Engineer: The target is a cupin domain-containing protein from Microbacteriaceae: MKTVITAETADGRSIVAREERPIELVASGFPQFGNVPLDASDGPIPLPNDGTRHRNPSFFPPAGGYRFFLLRIDPQNNEPTEPPSVDQWAEAEAMFPGLFSGYGDDGLERTDTVDFGYVVEGSATLVLGDGSETRLEAGDAFVQNGTRHRWYNPGDAPATLVIVITGQPRG

The starting binder is a nanobody, numbered sequentially along its chain: EVQLVESGGGLVQAGGSLGLSCSASGLTSGFYLTGWYRQAPGKQREFVARITVFGSTEYADTVKGRFTISRDNAKNTVYLQMNSLKPEDTAVYYCSSLWGPGFYYWGQGTLVTVSS

Folding the sequences together gives this model.
């Protein structure tokens, strides 16, 4: 898979600033899902001449920032038999700083983001804070407006989602 | 199968103290996030306190300064020290733990009764 990133130079030329072949990132304590980063920025456009984006290391963007990625979710029946060790949690935090920061101990997540997504392959179920469940299949899109939620894959094959998350202030 | 077990509940007089613990049977590894919730008769379950695997804590306003949550990673046990108890603290106390996205567990609960 190739990611093409464009930019405008300081003298106003339109260019392809980068072409990247990103790799799947999987923390050792969480082999059941993978994250394929495609792009991210916390700063304004236009980019500097070299196409460098301003981005802090946090997984979730501040207000005005974004993260663009693929998410692989394995079937629920691939649940590990033991929770991660403290060291595996530290590895996951280093790899994905703040990825779990929006989770409550009730299994639901809430972040100060709006998430735009599309199911590329497989199926996944969106569970909201009111207990409602919505199955999404390949070809379906979603807009997740910072609501309490969780994802799971009750199927027998991996799901792949393409997601853009945008930082939003919470009012 | 992961099971969370609360212990330490009981009857205590107002102004007294009680310590609760939450542990996972059959596991020695740490959960990312462990919390305490409580439910009084006829009321919704409410958040009390939580602690991350790294030691960061959060408390409900109604218990700040009176309750302390702590964690022993070697024992994979989370404690809730409850001081200056009031009759309104009477409830069934549940622990809950997040193992990862989509993997979370609840205990069966332990009753705390605070008499006036």
């Amino acid at each position: 898979m190739k990611t093409v990133i464009t930019a405008e130079t300081a003298d106003g030329r339109s260019i392809v600033a980068r072409e990247e072949r990103p790799i799947e990132l999987v923390a050792s304590g969480f082999p059941q899902f993978g994250n394929v980063p495609l792009d991210a920025s916390d700063g304004p456009i236009p980019l500097p001449n070299d196409g460098t984006r301003h981005r802090n290391p946090s997984f979730f963007p501040p207000a005005g920032g974004y993260r663009f990625f693929l998410l692989r979710i394995d079937p629920q029946n691939n649940e590990p038999t033991e929770p991660p060790s403290v060291d595996q949690w530290a590895e996951a935090e280093a790899m994905f700083p703040g990825l779990f920061s929006g989770y409550g101990d009730d299994g639901l997540e809430r972040t100060d983001t709006v998430d735009f997504g599309y199911v590329v392959e497989g199926s996944a179920t969106l569970v909201l804070g009111d207990g409602s469940e919505t199955r999404l299949e390949a070809g379906d899109a979603f807009v997740q407006n910072g609501t309490r939620h969780r994802w799971y894959n009750p199927g027998d094959a991996p799901a792949t989602l393409v997601i853009v998350i945008t930082g939003q202030p919470r009012g | 199968e992961v099971q969370l077990v609360e212990s330490g509940g009981g009857l205590v007089q107002a102004g007294g103290s009680l310590g609760l613990s939450c542990s996972a049977s059959g596991l020695t590894s740490g959960f990312y996030l462990t919390g305490w919730y409580r439910q009084a008769p006829g009321k919704q379950r409410e958040f009390v306190a939580r602690i991350t695997v790294f030691g960061s804590t959060e408390y409900a306003d109604t218990v700040k300064g009176r309750f302390t949550i702590s964690r022993d990673n070697a024992k994979n046990t989370v404690y809730l020290q409850m001081n200056s108890l009031k009759p309104e603290d009477t409830a069934v106390y549940y622990c809950s733990s997040l193992w990862g996205p989509g993997f979370y567990y609840w205990g069966q609960g332990t009753l705390v009764t605070v008499s006036s």

What does the site look like?

Analyst: The target presents a proline-rich loop from N78 to S85, a helical patch including V86, W89 and F100, and a loop carrying Y103, D105 and D106. Binder CDR1 and CDR2 meet P83 and the helical patch, CDR3 reaches P83, F100 and Y103, and framework Y37 hydrogen-bonds to D105. All structures and binding effects here are computed, not measured.

Engineer: What happens with L27->I + F31->Y + S96->G in the binder?

Analyst: That design ranks lower, so the parent sequence stays. Binder L27 originally rests on target P83, while the other two positions only graze the target. The variant has no reliable pose, leaving the cause unclear.

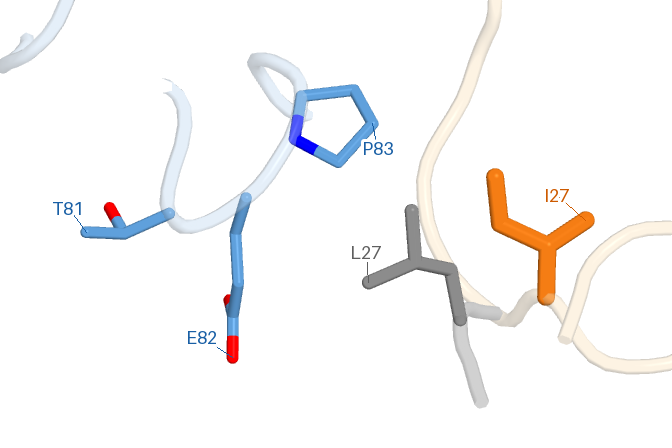
Binder L27->I near target T81, E82 and P83, with the old side chain gray, the new one orange and target residues blue. In every panel, a dashed line is a polar contact in that particular model; the description keeps to bonds found in a majority of the models.

Engineer: And G30->F + F31->V + F54->L?

Analyst: This is predicted to be strongly deleterious. In the parent sequence, binder F54 lies across target W89, A90 and E93. Leucine may cover that helix less well, but the model cannot place this variant with confidence.

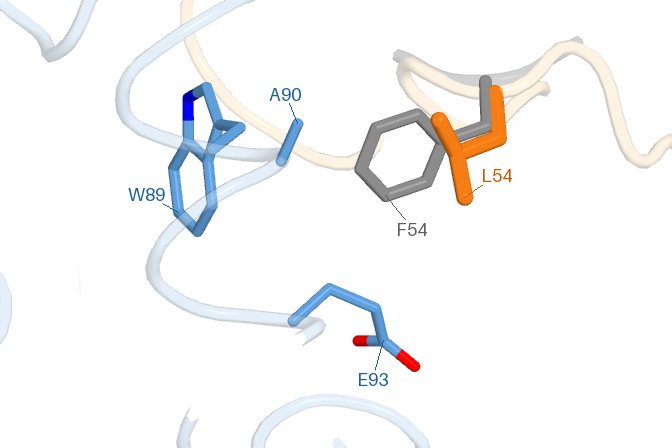
Binder F54->L, laid onto the earlier design's pose, beside target W89, A90 and E93.

Engineer: How does G30->V + Y32->F fare?

Analyst: It ranks lower. Binder Y32 starts against target W89 and F100, and G30 skims P84 and W89. Phenylalanine keeps the ring and valine adds bulk, but with the binding geometry uncertain, neither can be blamed.

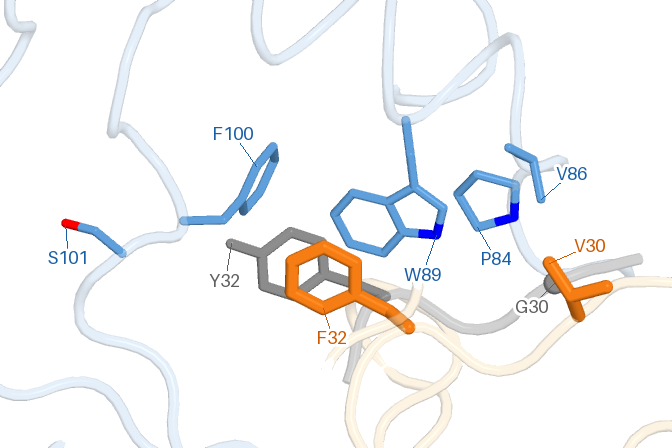
Binder Y32->F and G30->V near target P84, V86, W89 and F100.

Engineer: What about G30->S + L33->R + P101->M + Y104->V?

Analyst: The combination is predicted to be beneficial and becomes the parent sequence. Binder S30 makes backbone hydrogen bonds with target P84 and W89, which glycine only brushed. Binder R33 bonds to the backbone of target Y103, where leucine offered little. Binder M101 keeps proline's contact with target F100 and adds F30, while V104 trades target D106 and G107 for D105. The new hydrogen bonds plausibly help, though no mutation is isolated.

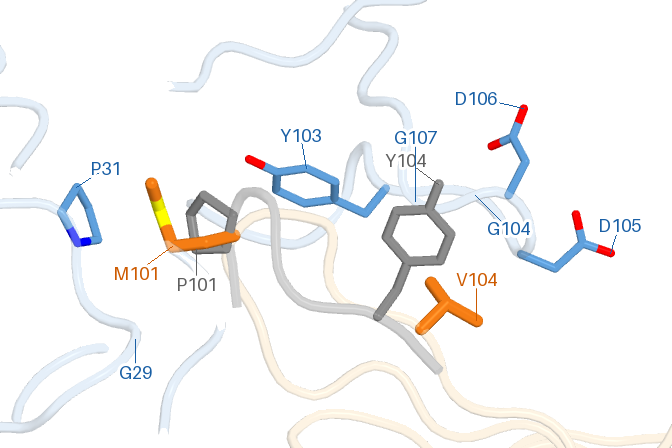
Binder P101->M and Y104->V near target Y103, G104, D105, D106 and G107.

Engineer: What does F31->Y + F54->I do?

Analyst: It is predicted to destabilize the complex. Binder position 31 remains peripheral, but I54 keeps only target E93, losing W89 and A90. A flat ring probably covers this helix better than a short, branched side chain.

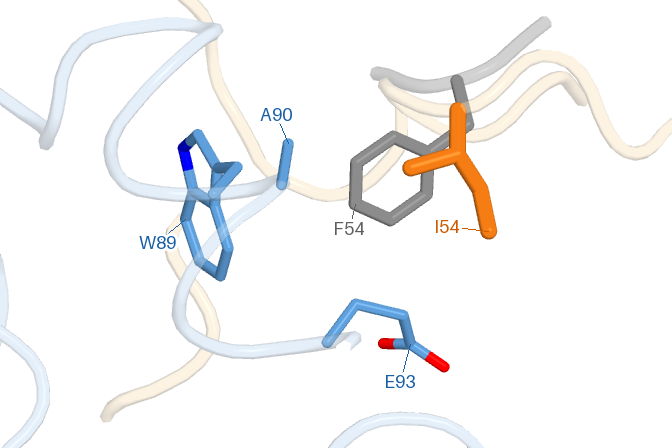
Binder F54->I beside target W89, A90 and E93.

Engineer: And R33->Q + L98->F + G102->A + Y105->A?

Analyst: This design ranks below the parent sequence. Binder Q33 loses arginine's hydrogen bond to target Y103, and A105 loses tyrosine's to target E79. Binder F98 adds contact with target G107, and A102 with R150, but that packing apparently fails to compensate.

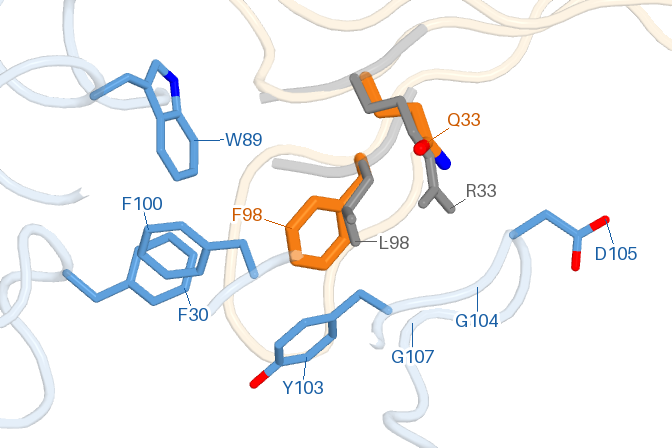
Binder L98->F and R33->Q near target Y103, G104, D105 and G107.

Engineer: How about Y32->L + W99->Y + F103->L + V104->L?

Analyst: The set is predicted to be deleterious. Binder L32 still meets target W89 and F100, and L104 shifts from target D105 to D106. Along the target's proline-rich loop, binder Y99 loses E82, L103 loses N78, and S30 loses its bond to P84. A weaker hold there may outweigh a new salt bridge between binder R50 and target D105.

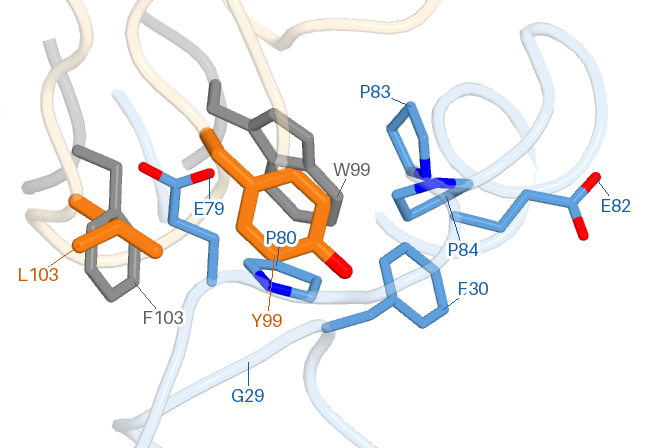
Binder W99->Y and F103->L near target E79, P80, E82, P83 and P84.

Engineer: What comes of S30->T + G102->R + F103->Y?

Analyst: It ranks far lower. Binder T30 keeps the backbone bonds and adds target V86, while Y103 exchanges packing on target N78 and P80 for a hydrogen bond to E79. Binder R102, replacing a barely engaged glycine, forms a salt bridge with target E79 but sits near target R150. Repulsion between the arginines could contribute.

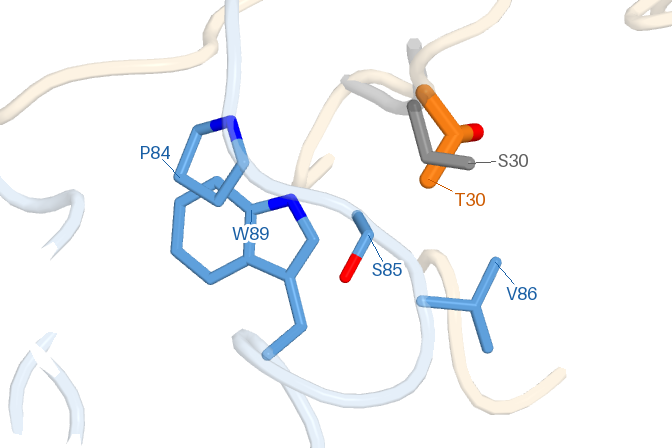
Binder S30->T beside target P84, S85, V86 and W89.

Engineer: And R33->I + V53->I + W99->M + V104->Y?

Analyst: These are predicted to destabilize the complex greatly, and no dependable pose emerges. Isoleucine cannot supply binder R33's side-chain hydrogen bond, and methionine lacks the broad ring that binder W99 lays along target P80, E82, P83 and P84. Either loss might matter.

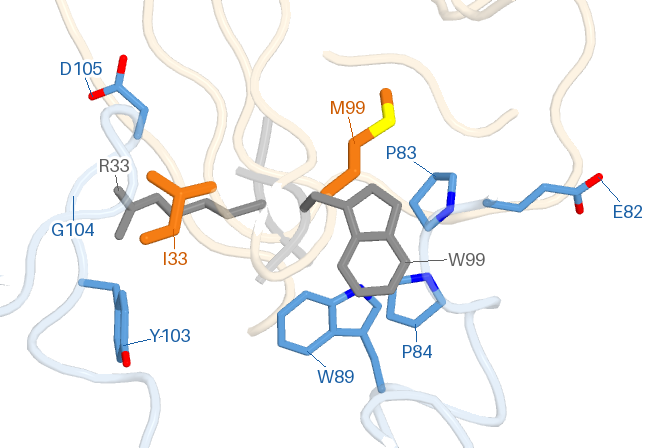
Binder W99->M and R33->I near target P83, P84, Y103 and D105.

Engineer: What is the result of S29->G + Y32->W?

Analyst: The pair ranks higher and is carried forward. Binder position 29 gives up target P83 for a backbone hydrogen bond to E82, which binder L27 and T28 now also engage. Binder W32 retains packing on target W89 and F100 and bonds to the latter's backbone. Binder R33 also gains a salt bridge with target D105. Glycine's flexibility may let CDR1 settle against the loop, but the two effects cannot be separated.

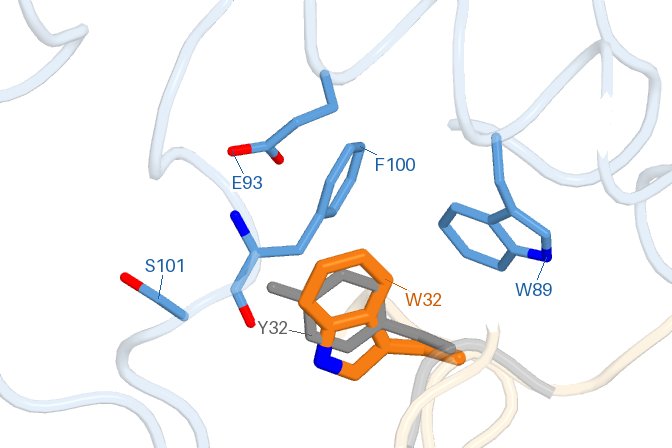
Binder Y32->W beside target W89, E93, F100 and S101.

Engineer: What about G29->S + F31->Y + G102->D + F103->L?

Analyst: That is predicted to be highly deleterious. It alters binder G29, bonded to target E82, and binder F103, resting on target E79. Aspartate might complement target R150 or repel E79, but the pose is too uncertain to say.

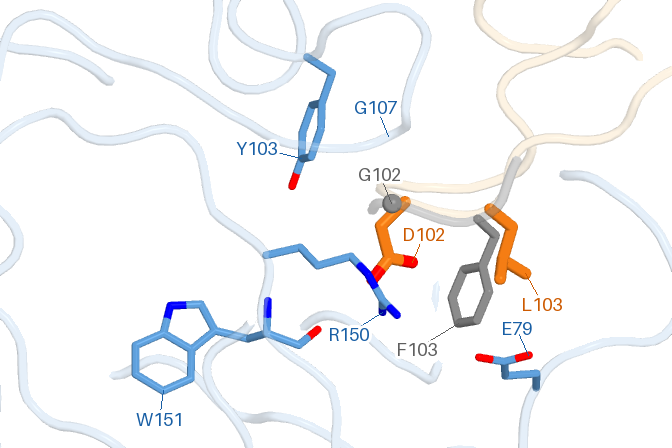
Binder G102->D and F103->L near target E79, Y103, G107 and R150.

Engineer: And W32->Y + R33->I + M101->I + V104->R?

Analyst: The design ranks much lower. Binder I33 loses arginine's bonds to the target Y103 and G104 backbone and its salt bridge with D105, while binder Y32 drops the bond to target F100. Binder I101 adds target F33 and Y103, and R104 bonds to the backbone of target D105. Losing the R33 network is a plausible cause.

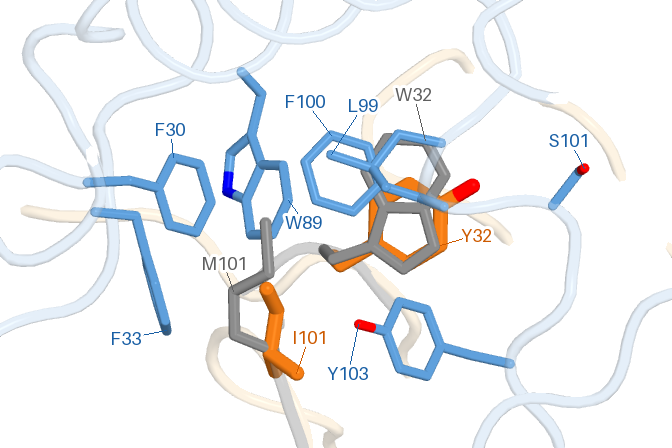
Binder M101->I and W32->Y near target F30, F33, W89, F100 and Y103.

Engineer: How does W32->Y + G100->P + M101->I do?

Analyst: It is predicted to stabilize the complex and becomes the parent sequence. Where glycine only grazed target W89, binder P100 nestles against W89, F100 and Y103, with a backbone hydrogen bond to Y103. Binder I101 moves from target F100 to F30 and F33, while Y32 keeps its packing without tryptophan's hydrogen bond. Proline probably suits this aromatic cluster and may stiffen CDR3. Two of these mutations also occur in the previous design, so their context evidently matters.

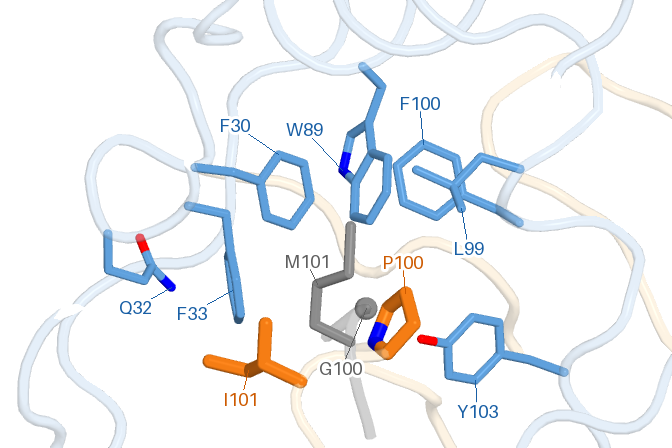
Binder M101->I and G100->P near target F30, F33, W89, F100 and Y103.

Engineer: What happens with S30->G + P100->G + F103->Y + V104->G?

Analyst: This ranks far below the parent sequence. Binder G30 keeps both backbone bonds, so they do not require serine. Binder G100 loses proline's packing, G104 loses target D106, and binder Y103 again leaves target N78 and P80 for E79. The salt bridge from binder R50 to target D105 also disappears. Reduced packing and a floppier CDR3 are likely contributors.

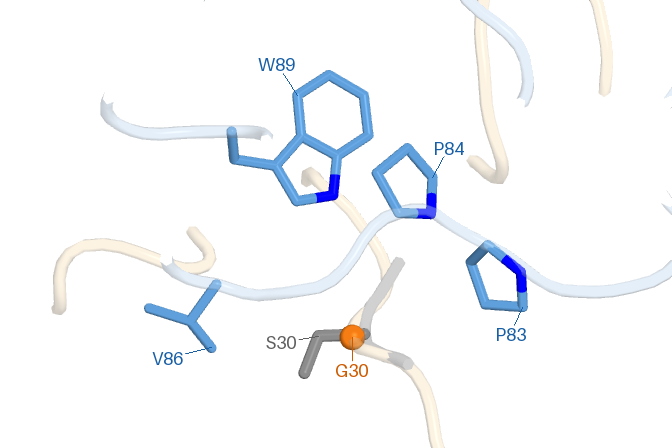
Binder S30->G beside target P83, P84, V86 and W89.

Engineer: And S30->K + Y32->R + I101->A + G102->R?

Analyst: They are predicted to be severely deleterious, with no trustworthy pose. Binder Y32 and I101 previously met aromatic target residues, which arginine and alanine may fit poorly, and binder R102 could again approach target R150.

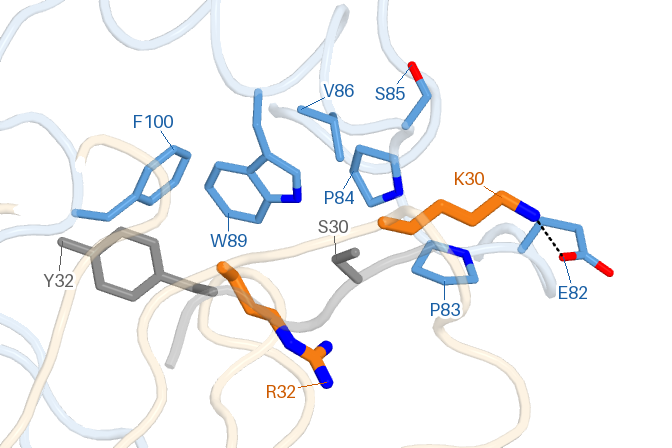
Binder S30->K and Y32->R near target P84, V86, W89 and F100.

Engineer: Which design is best overall?

Analyst: The one carrying S29->G + G30->S + L33->R + G100->P + P101->I + Y104->V ranks far higher than the start, with a confidently predicted interface: EVQLVESGGGLVQAGGSLGLSCSASGLTGSFYRTGWYRQAPGKQREFVARITVFGSTEYADTVKGRFTISRDNAKNTVYLQMNSLKPEDTAVYYCSSLWPIGFVYWGQGTLVTVSS

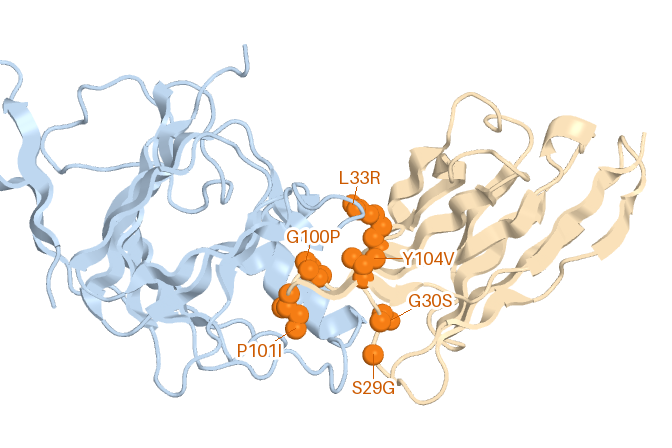
The whole final complex, with the target pale blue, the binder pale orange and side chains that differ from the start as orange spheres.

Engineer: So what does this target want from a binder?

Analyst: The predictions favor a close fit along the target's proline-rich loop: small binder residues G29 and S30 making backbone bonds, with rings at W99 and F103. For the target's aromatic cluster, they favor binder tyrosine or tryptophan at 32, F54, P100 and a nonpolar residue such as isoleucine at 101. Target D105 pairs with binder R33, R50 and Y37.

They disfavor replacing binder R33, F54, W99 or F103, enlarging G102, or adding positive charge at 30 and 32. Extra hydrogen bonds to target E79 do not rescue a design. Because mutations always come in groups, each single-position preference remains an inference.